# Side-chain substitutions in a minibinder against UPF0146 protein A4E40_01169

The starting design was a helical minibinder of 78 residues that lay with its second and third helices against UPF0146 protein A4E40_01169 from Methanomicrobiales. All structures and binding effects described here were predicted by computation, and none is an experimental result.

Target sequence: MAGLKHIERNIASYIAKYYHNVAEIGVGQNPETALILRDYGVKVFCTDIRPSPTIPGVRIVCDDIFAPNLELYRGLDLIYSIRPHEEMMPGLIALAREVDCDLLVYHLGFEGFQNGGELIDCGVILHRYFRGQNPSNRVF

Starting design: SLTREERERELEVYRRYGISPRLVRRIAKLYRQYREQHPSPGALERFIELYREQLAEDANAEGGPYDEEAVAEIEEEQ

Predicted complex (target, then binder):
Amino acid sequence: MAGLKHIERNIASYIAKYYHNVAEIGVGQNPETALILRDYGVKVFCTDIRPSPTIPGVRIVCDDIFAPNLELYRGLDLIYSIRPHEEMMPGLIALAREVDCDLLVYHLGFEGFQNGGELIDCGVILHRYFRGQNPSNRVF
Amino acid sequence: SLTREERERELEVYRRYGISPRLVRRIAKLYRQYREQHPSPGALERFIELYREQLAEDANAEGGPYDEEAVAEIEEEQ
Repeated sequence: MAGLKHIERNIASYIAKYYHNVAEIGVGQNPETALILRDYGVKVFCTDIRPSPTIPGVRIVCDDIFAPNLELYRGLDLIYSIRPHEEMMPGLIALAREVDCDLLVYHLGFEGFQNGGELIDCGVILHRYFRGQNPSNRVF
Repeated sequence: SLTREERERELEVYRRYGISPRLVRRIAKLYRQYREQHPSPGALERFIELYREQLAEDANAEGGPYDEEAVAEIEEEQ
């Protein structure tokens, strides 16, 4: 399990540097990134289309990204997804645009959707497919 | 796209890292995008280092031969 924690630690470290109120889409059975973000003091919750057990300190909500409950995502500065199926990518982008927050994705292997967006080297490769226009997301 | 000199230099890097020709095509596709956004001497070497970590992590998640030993260790810890 040390290997899985390495990826999640790098993702969480990057997110914690720039974001404050985030959601993981499609958490599945691995909430490790969210748990690390919680430990950094980042406000985080997770969603999945399937019900998941409640994790102390991290809320997991059942939500379908293709028919999302938009109220869940109000005020976020980031949504992120780890190893999403390619079929999820249009829904992730549409959700980020509707919420007006950043979208970061960690892909399985060397996959990319469309032009791959902006590639971020933070010890792993993250893809930014959307940038929110919210003034609180600007970096000086 | 790449000049002949650039391609030869990249092939030498792939050879140095022991990357098979089949895998070169997959890596090069995404690397071209990375290079445009992170141009530097040694960009390919850096990208391969990032790739090797992702491959190792993904192999563990998929339960390959090494992963079977890791799964057994997890079960013992329970």

From helix 2, Leu30 rested on the target's Phe110, Leu119 and His127, while Gln33, Gln37 and the adjoining His38 hydrogen-bonded to target backbone. Binder residues Tyr34 and Arg46 converged on target Asp121. On helix 3, Phe47, Leu50 and Tyr51 covered the surface around target Phe110 and Ile125, and the later turns reached the target's N-terminal helix.

## Leu30→Pro/Glu53→Asn

The first design replaced Leu30, which touched target Phe110, Leu119 and His127, together with Glu53, which hydrogen-bonded to target His6. Predicted binding was about the same, and the starting design was retained.

Pro30 lay against target Leu119 and Ile125, and Asn53 against Gly3 and His6. The binder shifted, bringing its Arg26, Ile27 and Lys29 into contact, which may have offset the usual cost of proline in a helix and the loss of Tyr34's hydrogen bond.

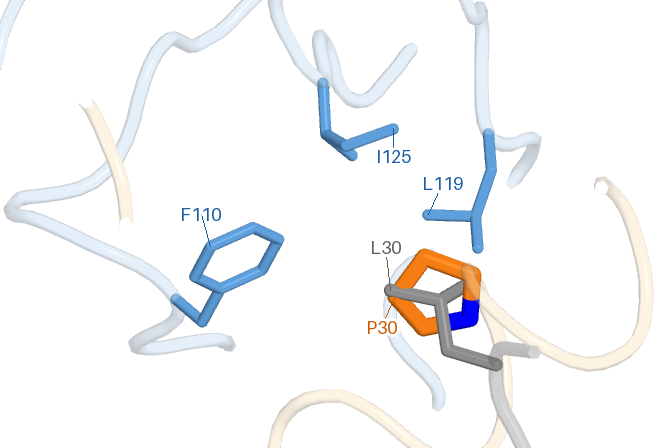
Leu30→Pro near target Phe110, Leu119 and Ile125, with the old binder overlaid on the new pose, the old side chain gray, the new one orange and target residues blue. Dashes in these pictures mark polar contacts in a single prediction; a bond that most other predictions lack is treated as absent in the text.

## Tyr34→Ile

Tyr34 hydrogen-bonded to target Asp121 and packed against both it and Ile125. With isoleucine there, the design was expected to be a far weaker binder and was dropped. No reliable placement on the target emerged, but a short, branched hydrocarbon presumably could supply neither tyrosine's reach nor its hydroxyl.

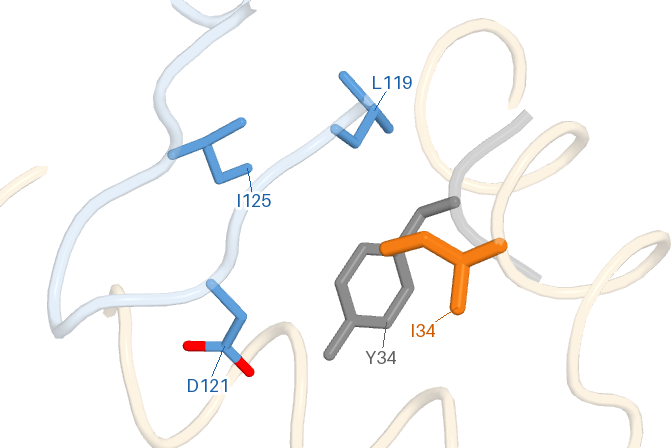
Tyr34→Ile with target Leu119, Asp121 and Ile125.

## Gln54→Ser

On helix 3, Gln54 leaned against target Tyr106. The serine version was expected to be a stronger binder and became the best design so far. Ser54 hydrogen-bonded to Tyr106 and touched target Phe110, while binder Glu57 gained a bond to the backbone of target His6. The shorter side chain probably let this part of the helix seat more comfortably.

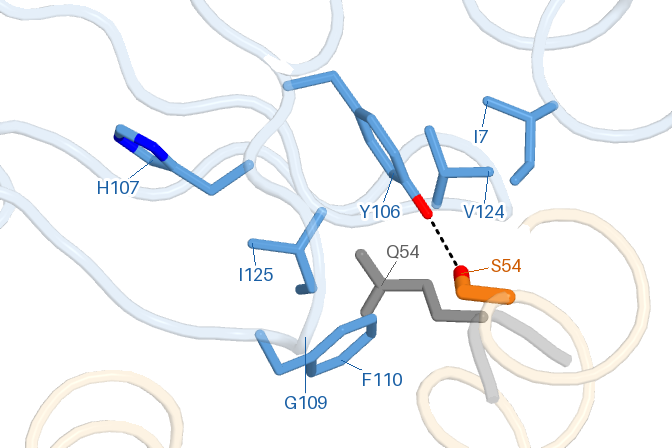
Gln54→Ser among target residues including Tyr106, Gly109 and Phe110.

## Gln37→Ile

In the Ser54 design, Gln37 hydrogen-bonded to the backbone of target Gly117 and Leu119 and lay against Leu119. Isoleucine gave what was expected to be a weaker binder, so glutamine stayed. The variant's binding geometry was uncertain; a likely cost was the loss of an amide able to pair with exposed backbone.

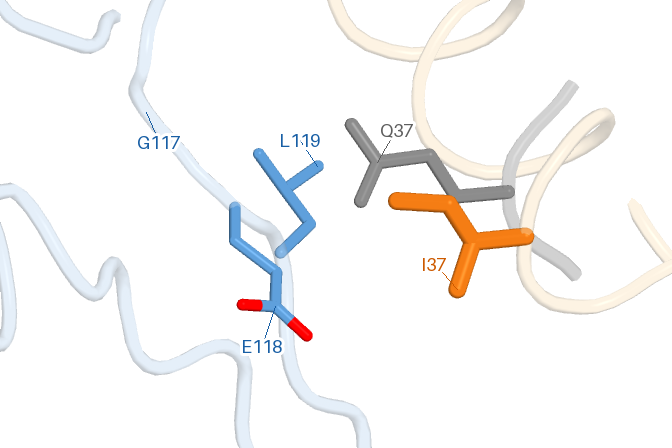
Gln37→Ile beside target Gly117, Glu118 and Leu119.

## Gln33→Lys

One turn earlier, Gln33 bonded to the backbone of target Asn115 and Gly117 and touched Leu119. Lysine left predicted binding essentially unchanged and was not carried forward. It preserved those interactions and added packing, although binder Gln37 lost its bond to Gly117. Either long hydrogen-bond donor seemed adequate for this loop.

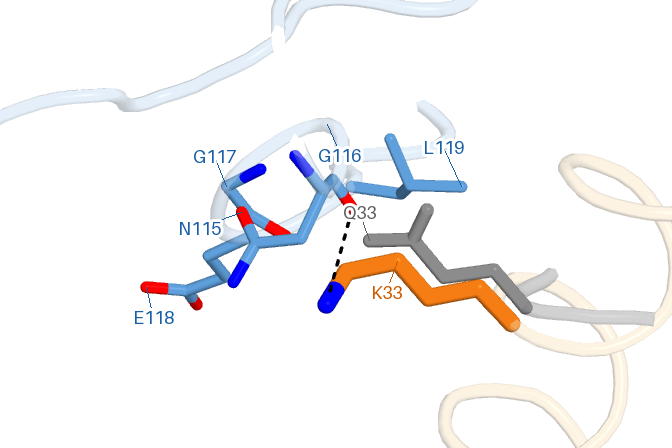
Gln33→Lys alongside target Asn115 through Leu119.

## Arg46→Thr

Arg46 formed a salt bridge with target Asp121. A weaker binder was expected from the threonine substitution, and it was set aside. Thr46 made no consistent contact, and the binder shifted, losing Gln37's backbone bonds and a salt bridge from its Arg26 to target Glu111. The long, positive arginine may therefore have helped position the whole binder.

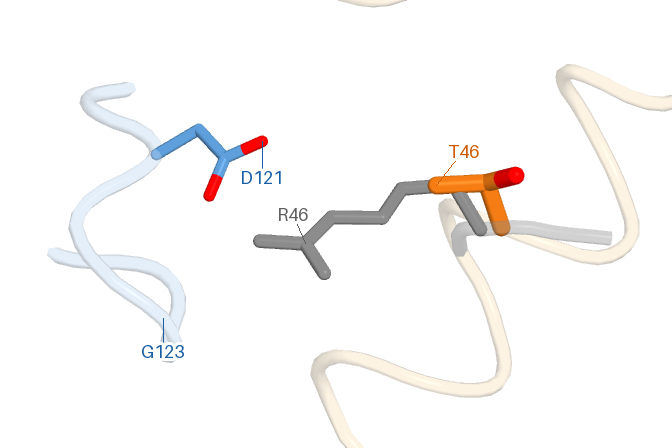
Arg46→Thr with target Asp121 and Gly123.

## Ile27→Met

Ile27, on helix 2, had no persistent contact with the target. With methionine, the design was expected to be a stronger binder, and Met27 was carried forward alongside Ser54. The new side chain reached target Phe110, while binder Leu50 and Ser54 lost contact with that ring and Leu50 picked up target Asp121 and Val124. Methionine's length and flexibility probably gave access to an aromatic surface that isoleucine missed in this pose.

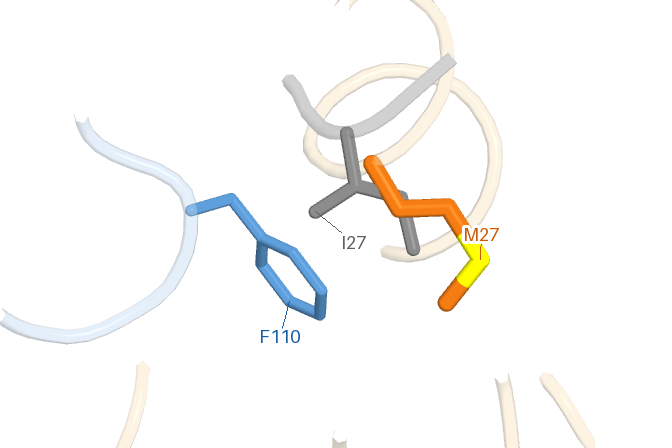
Ile27→Met and target Phe110.

## Tyr34→Ile with Met27 and Ser54 present

In this background, Tyr34 still packed against target Asp121 and hydrogen-bonded to it. The isoleucine design was again expected to be a far weaker binder and was discarded. Once more it could not be placed with confidence, suggesting that the intervening substitutions had not relieved the dependence on tyrosine.

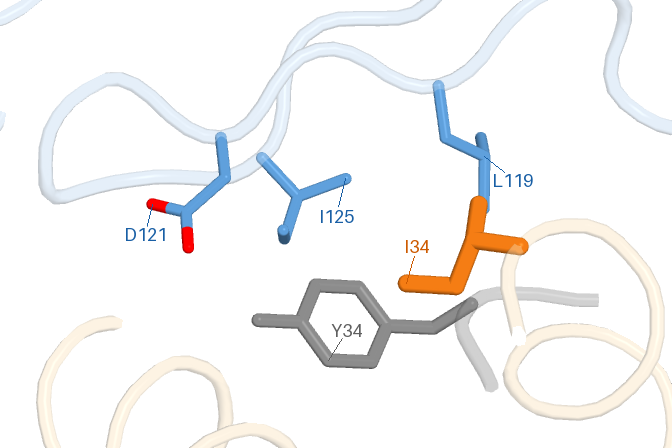
Tyr34→Ile near target Leu119, Asp121 and Ile125.

## Glu57→Tyr

Glu57 lay along target Leu4 through Ile7 and bonded to the backbone of His6 and Ile7, though it sat near the like charge of target Glu8. Tyrosine was expected to make a weaker binder and was not kept. The ring touched only Leu4 and Ile7. Removing the repulsion apparently did not repay the lost hydrogen bonds, which a carboxylate is well suited to accept at the start of a helix.

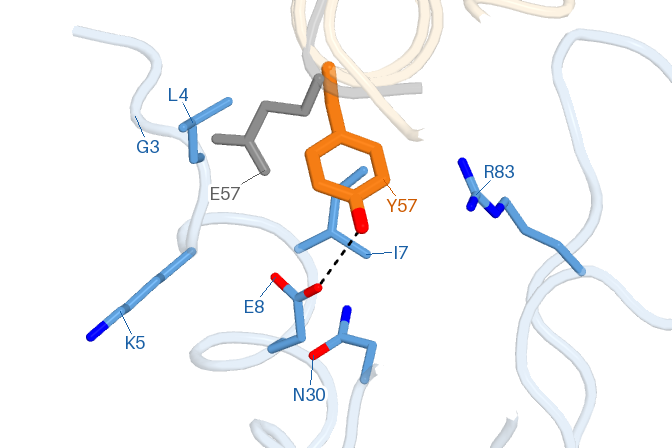
Glu57→Tyr with target residues including Leu4, Ile7 and Glu8.

## Tyr51→Asn

Tyr51 rested against target Phe110. Exchanging it for asparagine produced a design expected to be a stronger binder, which took over as the best so far.

Asn51 still touched Phe110, binder Ser54 regained its contact there, and Glu53 met target Ile7. Meanwhile Glu57 lost its backbone bonds and Asp58 its salt bridge to target Arg83. Less crowding around Phe110 is plausible, but these mixed changes do not clearly explain the gain.

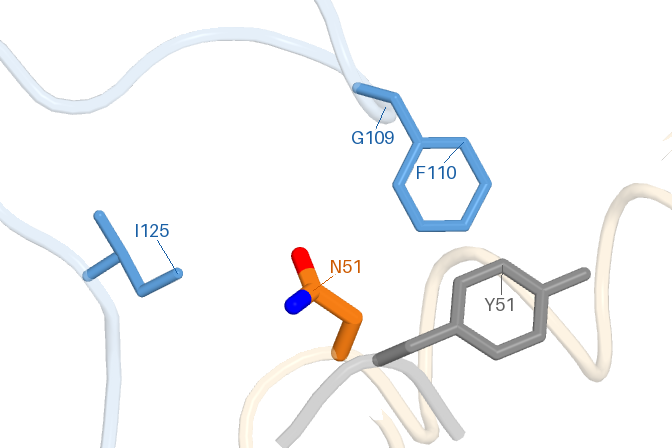
Tyr51→Asn with target Gly109, Phe110 and Ile125.

## Leu50→Asn

Leu50 nestled against target Asp121, Gly123, Val124 and Ile125. The asparagine design was expected to be a much weaker binder, and leucine remained. Asn50 still touched Val124 and Ile125 and even hydrogen-bonded to Asp121. That bond probably could not compensate for stripping water from an amide and placing it on a largely nonpolar patch.

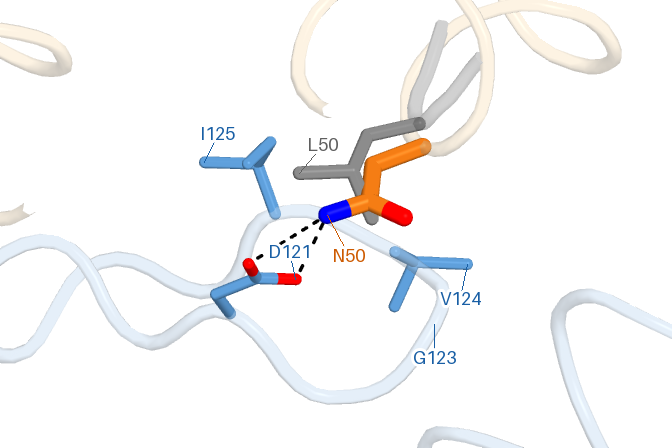
Leu50→Asn against target Asp121, Gly123, Val124 and Ile125.

## Tyr34→Gln

Glutamine next replaced Tyr34, which had kept its packing and hydrogen bond with target Asp121. The result was expected to be a far weaker binder and went no further. With no dependable pose, the explanation is tentative, but neither a polar amide nor nonpolar isoleucine could stand in for tyrosine, pointing to a need for its long, rigid ring, perhaps together with the hydroxyl.

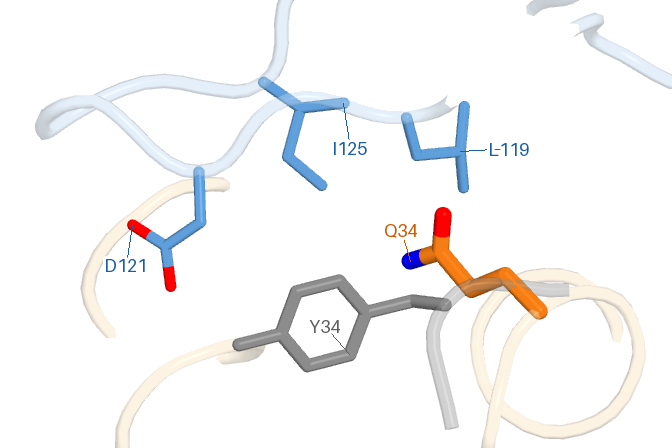
Tyr34→Gln, with the variant overlaid on the earlier design's pose, near target Leu119, Asp121 and Ile125.

## Glu53→Asp/Asp58→Leu

On helix 3, Glu53 touched target Ile7, whereas Asp58 no longer had a regular partner. Changed together, they yielded a design expected to be a stronger binder, and both substitutions were kept.

Asp53 stayed on Ile7, and Leu58 covered target Gly109 and Phe110. Binder Arg26 and Ser54 gained bonds to the Gly109 backbone, and Glu57 met target Leu108. Added hydrophobic packing is an attractive explanation, although neither substitution was tested alone.

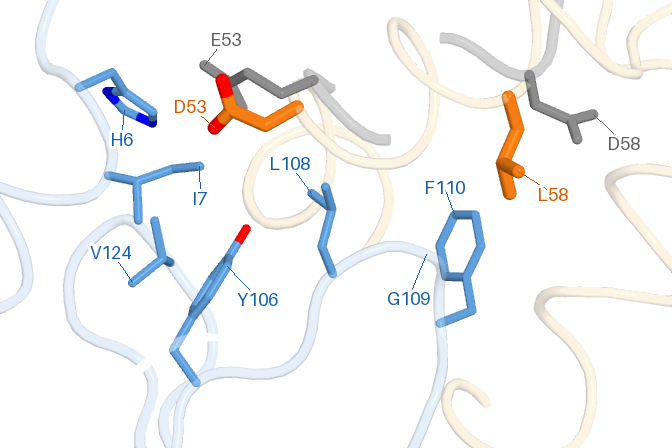
Glu53→Asp/Asp58→Leu with target residues including Ile7, Leu108, Gly109 and Phe110.

## Glu75→Leu

Glu75 sat on helix 4, without sustained contact with the target. The leucine variant was expected to be a stronger binder and became the best design so far. Leu75 did not engage the target either, so the contacts offer no explanation; an effect on the binder's own fold is possible.

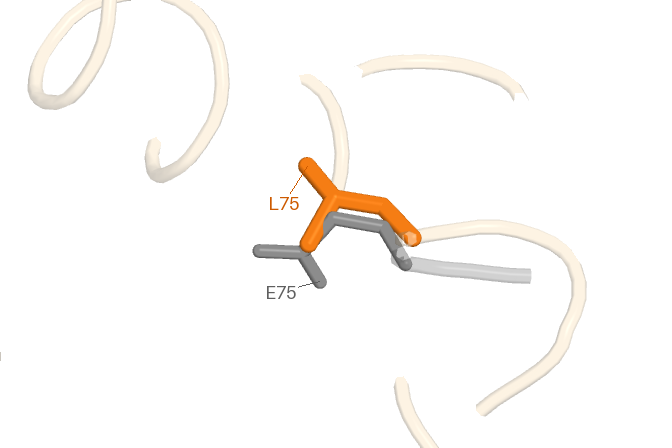
Glu75→Leu, with no target residue near enough to be shown.

## Arg52→Gln

Arg52 lay against target His6 and hydrogen-bonded to it. With glutamine, the design was expected to bind about equally well, and arginine was retained. Gln52 had no stable target contact, which suggests that the His6 interaction contributed little.

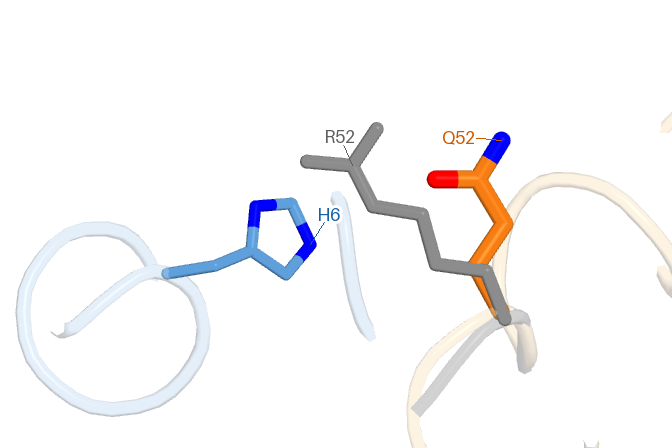
Arg52→Gln and target His6.

## Arg52→Tyr/Ser54→Gly

This design changed both Arg52, the partner of target His6, and Ser54, which bonded to the backbone of target Gly109 and packed against Gly109 and Phe110. It was expected to be a far weaker binder, and neither substitution was adopted.

Tyr52 made no lasting contact, Gly54 only grazed target Leu108 and Gly109, and binder Glu57 lost Leu108. Because losing the His6 contact had been tolerated, suspicion falls on glycine, which lacks serine's hydroxyl and tends to loosen helices. A penalty from tyrosine cannot be excluded, however.

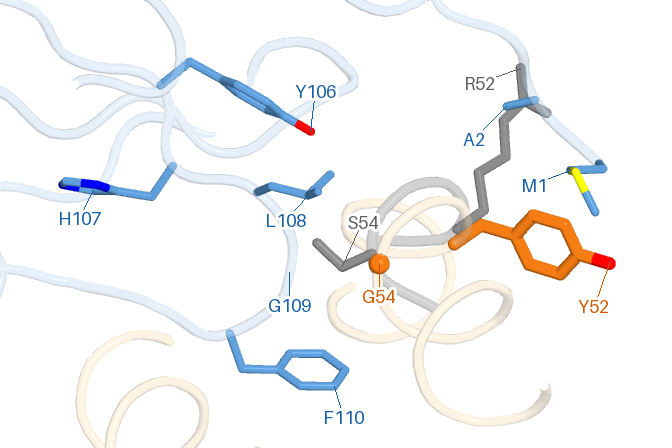
Arg52→Tyr/Ser54→Gly with target residues including Tyr106 through Phe110.

## The design with Ile27→Met/Tyr51→Asn/Glu53→Asp/Gln54→Ser/Asp58→Leu/Glu75→Leu

The best design overall was the one completed by Glu75→Leu. It was expected to be a far stronger binder than the start, and its interface was modelled with confidence.

Final sequence: SLTREERERELEVYRRYGISPRLVRRMAKLYRQYREQHPSPGALERFIELNRDSLAELANAEGGPYDEEAVAEILEEQ

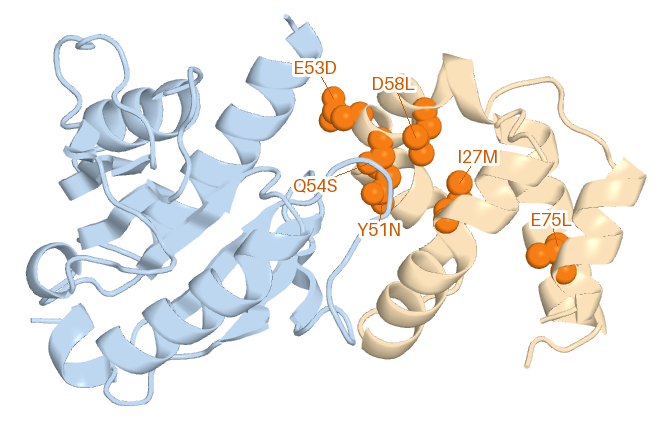
The whole final complex, with the target pale blue, the binder pale orange and side chains that differ from the start as orange spheres.

## What this target wants from a binder

The predictions favored a binder that meets target Asp121 with tyrosine at position 34 and arginine at 46, and covers the neighbouring Val124 and Ile125 with leucine at 50. Along the target backbone from Asn115 to Leu119, they favored long hydrogen-bonding side chains: glutamine at 37, and glutamine or lysine at 33.

Around target Gly109 and Phe110, the preferred arrangement combined flexible, nonpolar methionine at 27 with compact, polar asparagine at 51 and serine at 54. Leucine at 58 was favored in company with aspartate at 53, as was leucine at 75, away from the interface.

The predictions argued most strongly against isoleucine or glutamine at 34, asparagine at 50, and glycine at 54 combined with tyrosine at 52. They also disfavored trading polar interactions for isoleucine at 37, threonine at 46 or tyrosine at 57.